Mutational analysis of a minibinder against aspartate 1-decarboxylase

Target, aspartate 1-decarboxylase: MIREVLKSKIHRATITDANVNYEGSVTIDEKLMDEANIVEWEKVLIANLANGSRVESYAIPGPWGSGVVCANGGAAIQNHVGDTVLIMSFCTLSEHERKRHRPKIVKVDRQNRPIP

Starting minibinder: VSNRSRRLRGMSRAERAAFFRRQIARYRERIAAYLEQARETKSEEMYASAMRMAAILREHLPGVIRELAEYE

Backbone model:
Amino acid sequence: MIREVLKSKIHRATITDANVNYEGSVTIDEKLMDEANIVEWEKVLIANLANGSRVESYAIPGPWGSGVVCANGGAAIQNHVGDTVLIMSFCTLSEHERKRHRPKIVKVDRQNRPIP
Amino acid sequence: VSNRSRRLRGMSRAERAAFFRRQIARYRERIAAYLEQARETKSEEMYASAMRMAAILREHLPGVIRELAEYE
């Protein structure tokens, strides 16, 4: 049996910019991606706590330590500057792998810097 | 160990230099793309967004250039 499970979550990040004219993606501070074990091109789900929307996108690294979380293209339609979001990625595991799996959860402050 | 550290650890000096040269080129391409968006848009909001993103990339580009210098 194969299951899709939470691999990574950036908890309550703040959208810092939105650009509908760009190809659909989400630009995320590379330091934050590294802390959350999210790599370039990885599919992510953006759950918006302001309006309840859920948007699938892919991650593009922003400058290291910048705090950038920019919704691009289609993701910018429902994700506005200042909105609080969850950014999640998932992995596919066997039942054996699932038993040892623990998701990586990164909490951030209002400037999108990782906090304990 | 970070994902970045894992990628670099498996590279030769020449491969690391090539990696950072590609990053610099990518930063420059993205800056140019945002500046072009800014020139083409009639939206005040989209202009401001494009200019902010270009500015962030410009601010961080020198750091990537310094990293390249360590491997040349």
């Amino acid at each position: 049996m194969i299951r899709e499970v939470l691999k990574s979550k950036i908890h309550r990040a703040t959208i810092t910019d939105a650009n509908v004219n760009y190809e659909g993606s989400v630009t995320i501070d590379e330091k934050l991606m590294d802390e959350a074990n999210i790599v370039e091109w990885e599919k992510v789900l953006i759950a918006n706590l302001a309006n309840g929307s859920r948007v699938e996108s892919y991650a593009i690294p922003g400058p290291w330590g910048s705090g950038v979380v920019c919704a691009n293209g289609g993701a910018a339609i429902q994700n506005h500057v200042g909105d609080t979001v969850l950014i999640m990625s998932f992995c596919t595991l066997s039942e054996h792998e699932r038993k040892r799996h623990r998701p990586k959860i990164v909490k951030v402050d209002r400037q999108n810097r990782p906090i304990p | 160990v970070s994902n970045r550290s894992r990628r670099l650890r498996g590279m030769s000096r020449a491969e690391r230099a090539a990696f950072f040269r590609r990053q610099i080129a990518r930063y420059r391409e993205r800056i140019a793309a945002y500046l072009e968006q800014a020139r083409e848009t009639k939206s005040e909001e989209m202009y401001a967004s494009a200019m902010r993103m270009a500015a962030i990339l410009r601010e961080h580009l020198p750091g990537v250039i310094r990293e390249l210098a360590e491997y040349e």

All structures and binding outcomes were predicted computationally, and none was tested by experiment.

The starting design, serving as the current lead, received Y34F and T41N. Binder Y34 in helix 2 had rested against target Y22, while loop residue T41 had grazed target N21. The pair was predicted to reduce affinity sharply. No reliable bound structure emerged to show which mutation was responsible.

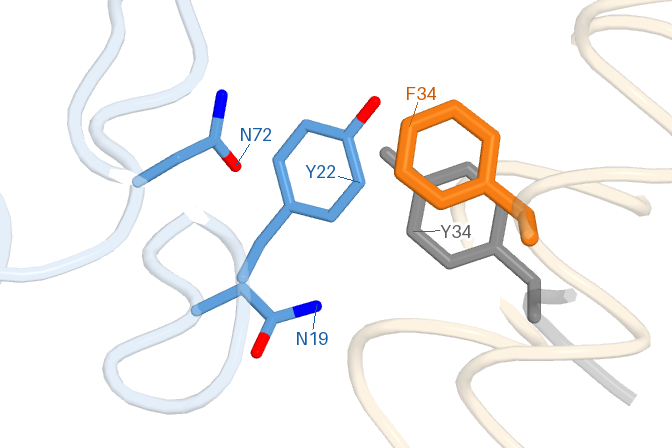
Y34F near target N19, Y22 and N72, with the old side chain gray, the new one orange and target residues blue. Throughout, dashed lines are the polar contacts of just the one model drawn; the text follows the consensus of the predictions, so the two can differ.

Y27E and R52K altered a helix 2 tyrosine that brushed target P63 and a helix 3 arginine salt-bridged to target D17. This mutant was expected to bind more weakly than the current lead. It could not be placed confidently on the target, although lysine preserved the positive charge.

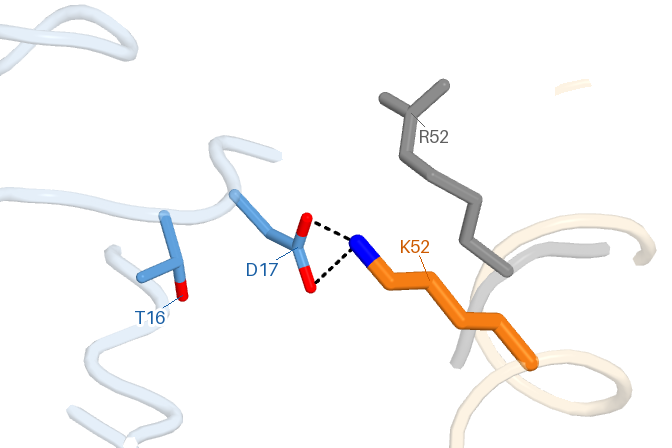
R52K beside target T16 and D17.

Y27A was paired with M46Q, which replaced a helix 3 methionine lying against target N19. The mutant appeared in the model to bind less strongly. Its placement was uncertain, but both mutations removed nonpolar surface that may have supported the interface or the fold.

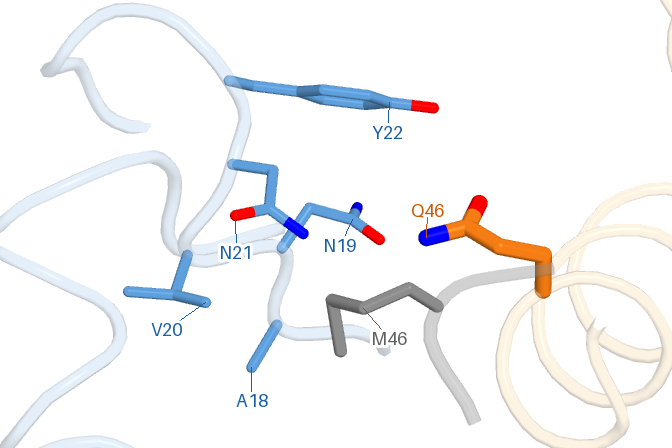
M46Q alongside target A18 through Y22.

R4Q and S49D changed a helix 1 arginine touching target W64 and a helix 3 serine hydrogen-bonded to target D17 and the backbone of A18. They left a weaker predicted binder. No dependable complex was obtained, though repulsion between binder D49 and target D17 was a plausible contributor.

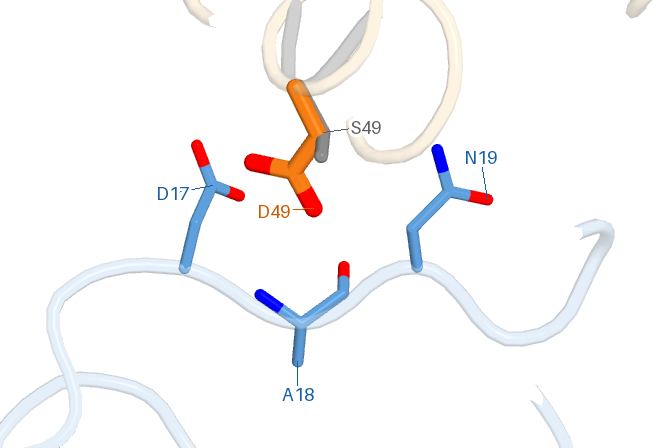
S49D near target D17, A18 and N19, with the mutant superimposed on the earlier pose.

H60Y replaced a helix 3 histidine that contacted target P63 and S66. The computed result was better binding, and the mutant became the current lead. Y60 kept both contacts and reached target G65, suggesting that the larger ring covered this loop more fully. Binder R6 also gained packing and a hydrogen bond with target D34, and binder R7 packed against target E30.

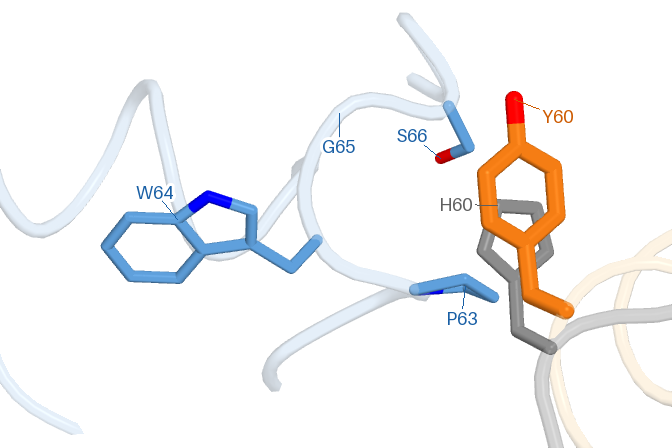
H60Y at the target loop from P63 to S66.

S49L and I56M were introduced into helix 3, where S49 had engaged target D17, A18 and N19, and I56 had touched target P63 and V68. Together they were predicted to lower affinity greatly. No convincing pose was found, but leucine could not have supplied the side-chain hydrogen bonds of serine.

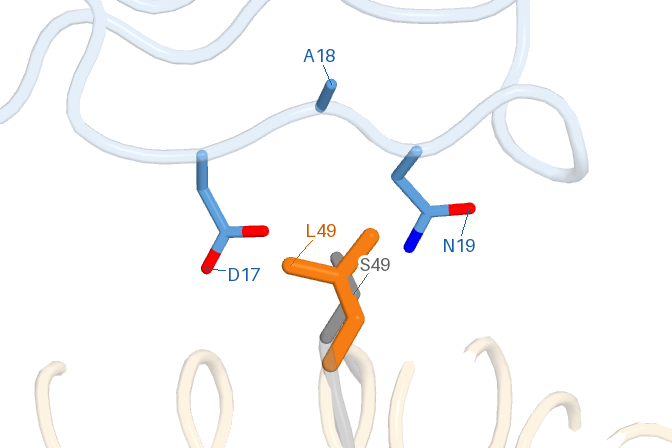
S49L near target D17, A18 and N19, with the mutant overlaid on the earlier pose.

N3W changed a helix 1 residue that lacked a persistent target contact in the current lead. Binding was expected to be about the same, and the mutation was not retained. W3 lay against target E30 and W64, but binder R7 lost its contact with W64, so gain and loss may have cancelled.

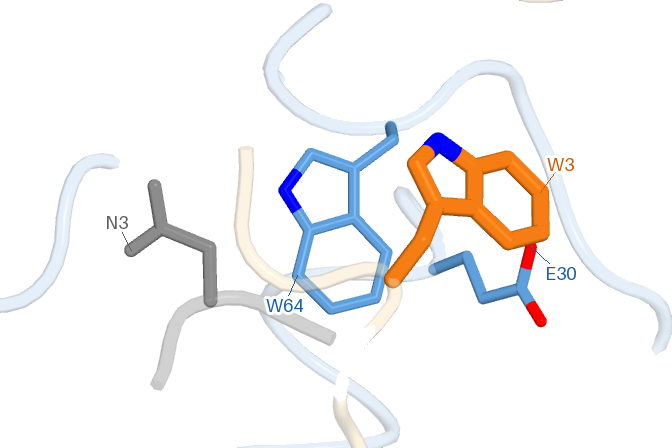
N3W beside target E30 and W64, with the old binder superimposed on the new pose.

A50D and L57Y modified helix 3, where A50 had scarcely reached target N19 and L57 had leaned on target P63. The modelled mutant seemed to bind more strongly and became the current lead. D50 hydrogen-bonded to target N19, while Y57 bonded to the backbone of target P61 and covered G62 and P63. Binder R26 gained contacts with target E30 and P61, and binder Y27 bonded to the target W64 backbone, although binder R7 no longer touched W64. The added polar contacts probably helped, but neither mutation was tested alone.

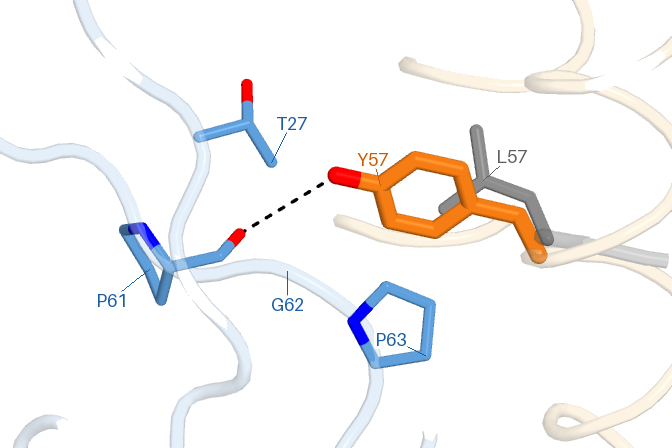
L57Y among target T27, P61, G62 and P63.

S49L was then made alone, replacing a serine now hydrogen-bonded to target D17 and N19. It left a far weaker predicted binder. Leucine touched N19 but formed neither bond, and binder Q37 lost its contacts with target N19, N21 and Y22. Despite new contacts from binder M46 and D50 to target Y22, this polar site apparently needed a small hydrogen-bond donor.

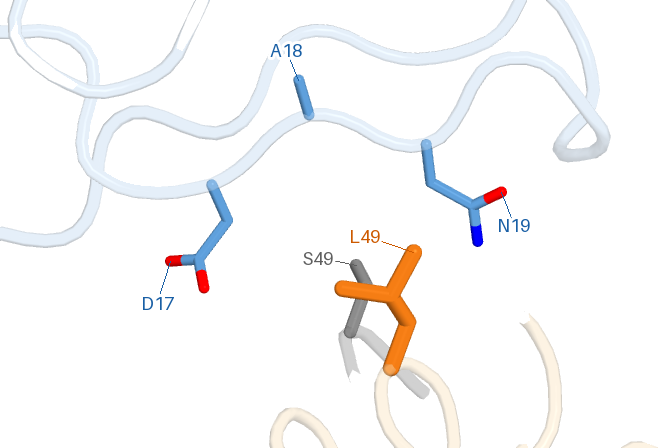
S49L next to target D17, A18 and N19.

Y34W and Q37K changed two helix 2 residues that touched target Y22, with Q37 also contacting target N21 and hydrogen-bonding to N19. The prediction was much poorer binding. Both new residues still met Y22, but K37 lacked the other contacts, and binder S49 and R30 lost their bonds to target D17 and P61, respectively. Either the bulkier ring or the missing amide could have disturbed this network.

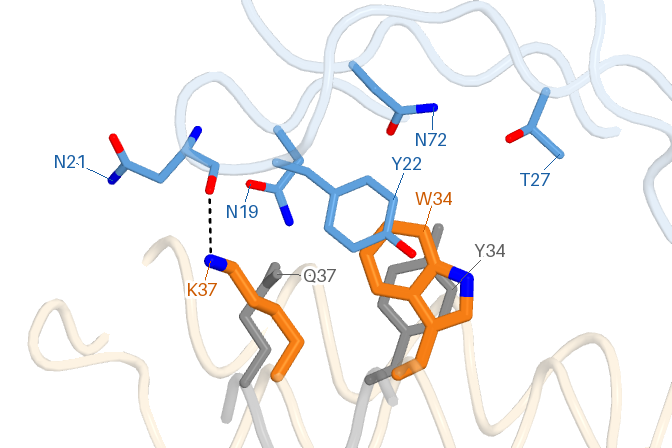
Y34W and Q37K with target N19, N21, Y22, T27 and N72.

S5R and R26F replaced a helix 1 serine touching target W64 and a helix 2 arginine that contacted target P61 and formed salt bridges with E30 and E40. The pair was predicted to reduce affinity. R5 found no stable partner, and F26 kept only P61. Removing a positive charge from this acidic patch was a likely cost, even though binder R4 took over from R7 in pairing with target E30.

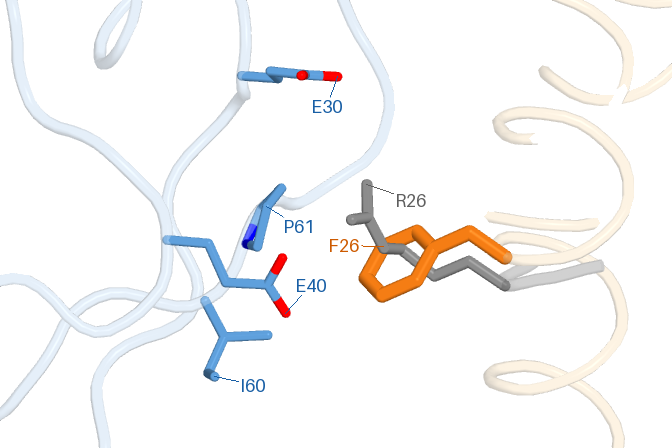
R26F near target E30, E40, I60 and P61.

M46Y and M53R exchanged two helix 3 methionines, the former against target N19, V20 and N21 and the latter against target D17, V68 and C70. Weaker binding was expected of this mutant. Y46 kept the same neighbors, while R53 gained a salt bridge to target D17 and a hydrogen bond to N72 but left V68. Binder Q37 and D50 both lost their bonds to target N19, which may have outweighed these gains and new bonds to target Y22.

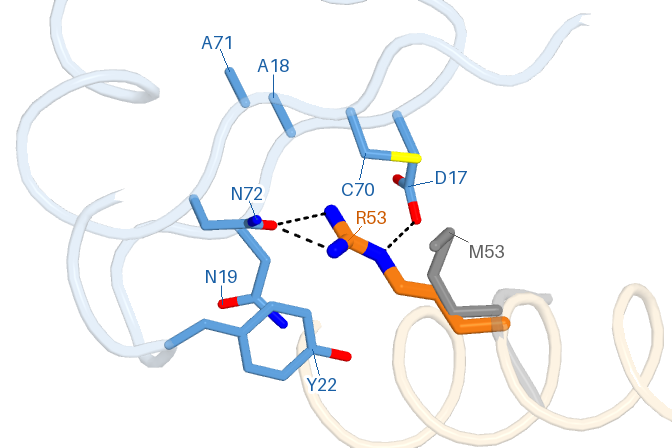
M53R among target residues including D17, Y22, C70 and N72.

Y34M and R52K revisited the binder's aromatic contact with target Y22 and its salt bridge to target D17. In the model, the mutant seemed to bind far less strongly. K52 maintained the bridge, whereas M34 only skimmed Y22 and binder Q37 lost its target contacts. This suggested, without proving, that position 34 was the more costly change.

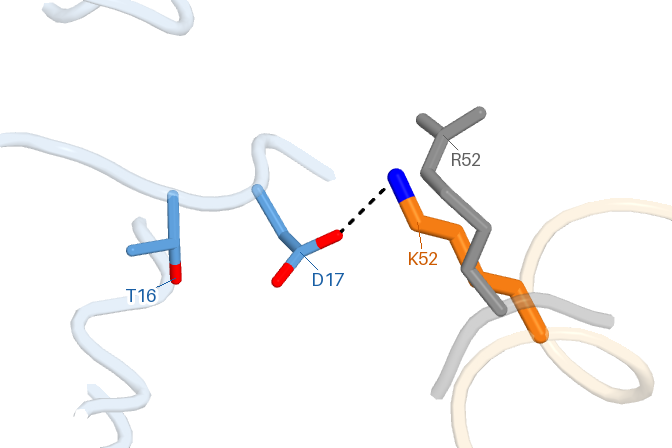
R52K with target T16 and D17.

M46Y alone replaced the methionine lying along target N19, V20 and N21. It yielded a weaker predicted binder, so M53R was not needed to explain the earlier decline. Tyrosine touched the same residues, but the bond from binder Q37 to target N19 again disappeared, perhaps because the rigid ring fitted less easily than methionine.

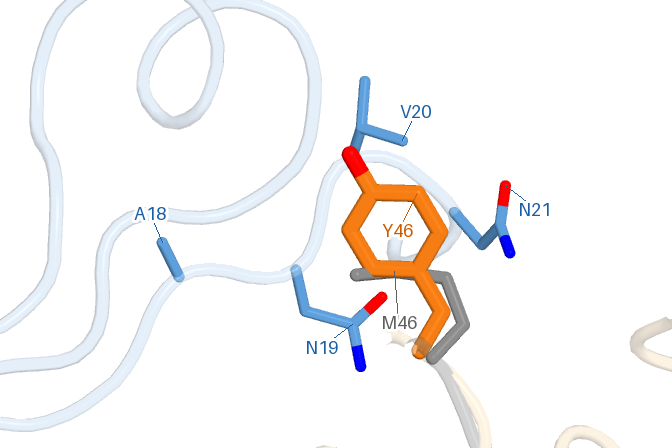
M46Y alongside target A18 through N21.

S5K changed the helix 1 serine that touched target W64. Computed binding was essentially unchanged, and the current lead was kept. K5 made no lasting contact, and binder R26 lost its bridge to target E30, implying that neither interaction was essential.

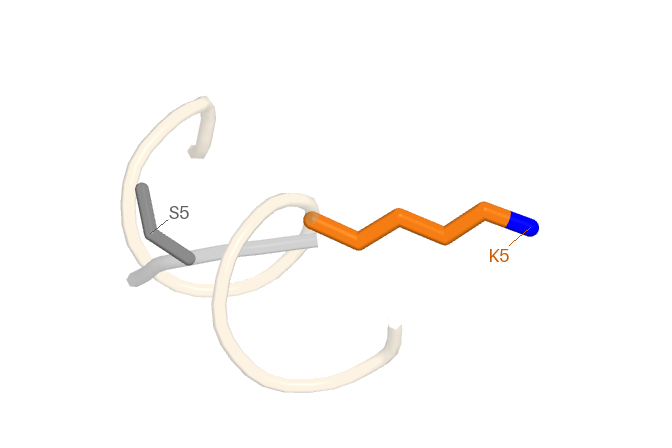
S5K with the old binder overlaid on the new pose and no target residue close enough to draw.

R7H and Y34V replaced a helix 1 arginine paired with target E30 and the tyrosine adjoining target Y22. They were predicted to reduce affinity substantially. H7 touched target W64 instead, V34 hardly reached Y22, and binder Q37 lost contact with target N19 and N21. Valine was probably too short, although the lost salt bridge may also have mattered.

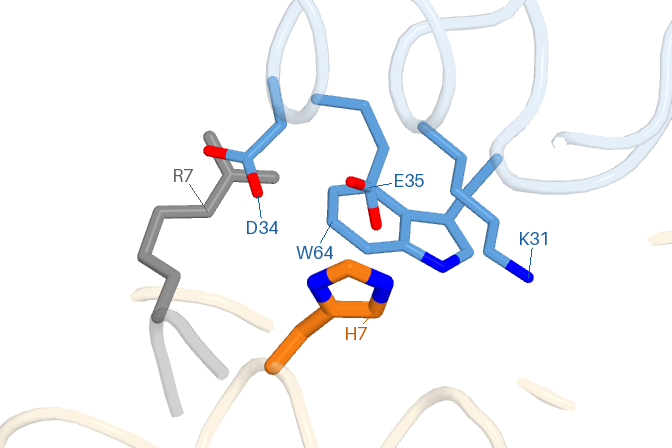
R7H near target K31, D34, E35 and W64, with the old binder superimposed on the new pose.

Y57W and Y60H altered two helix 3 tyrosines, the former bonded to the target P61 backbone and touching G62 and P63, the latter covering target P63, G65 and S66. The mutant was expected to bind more strongly and became the current lead. W57 lost the hydrogen bond but spread across target P61, G62 and P63, while the restored H60 retained P63 and S66. Binder N3 gained bonds to target D34, binder R4 replaced R7 opposite target E30, and binder R26 lost its bridge to target E40. Since tyrosine had earlier outperformed histidine at position 60, the broad tryptophan ring was a plausible source of the gain, but its effect was not isolated.

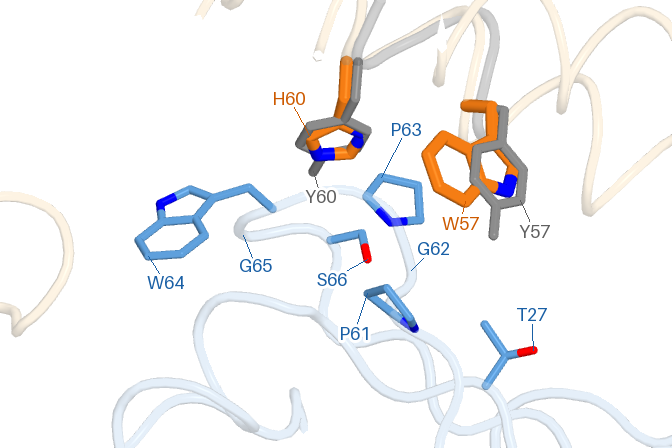
Y57W and Y60H beside target T27 and P61 through S66.

This mutant was the best overall. It differed from the start only by A50D and L57W, had a confidently modelled interface and was predicted to bind far better.

Final sequence: VSNRSRRLRGMSRAERAAFFRRQIARYRERIAAYLEQARETKSEEMYASDMRMAAIWREHLPGVIRELAEYE

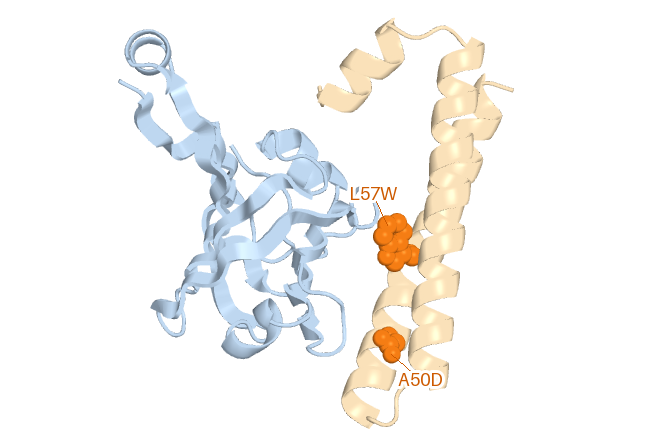
The final complex, with the target pale blue, the binder pale orange and side chains differing from the start shown as orange spheres.

Overall, the predictions favored an interface carried mainly by helix 3. Against target D17 through Y22, they favored a small hydrogen-bond donor at binder position 49 and flexible methionine at 46, accompanied by positively charged R52 and by D50, which in the final model hydrogen-bonded to target Y22. Tyrosine appeared preferable at binder position 34, possibly for both its shape and its hydroxyl: every replacement fared far worse, although each came with a second mutation. Against target P61 through C70, the best design placed aromatic rings at binder positions 27, 57 and 60 and nonpolar side chains at 53 and 56, while binder R4 and R26 complemented acidic target E30. The predictions disfavored leucine at 49 and tyrosine at 46 and, less certainly because the mutations were paired, an acid at 49, lysine at 37, arginine at 53 and removal of Y27 or R26.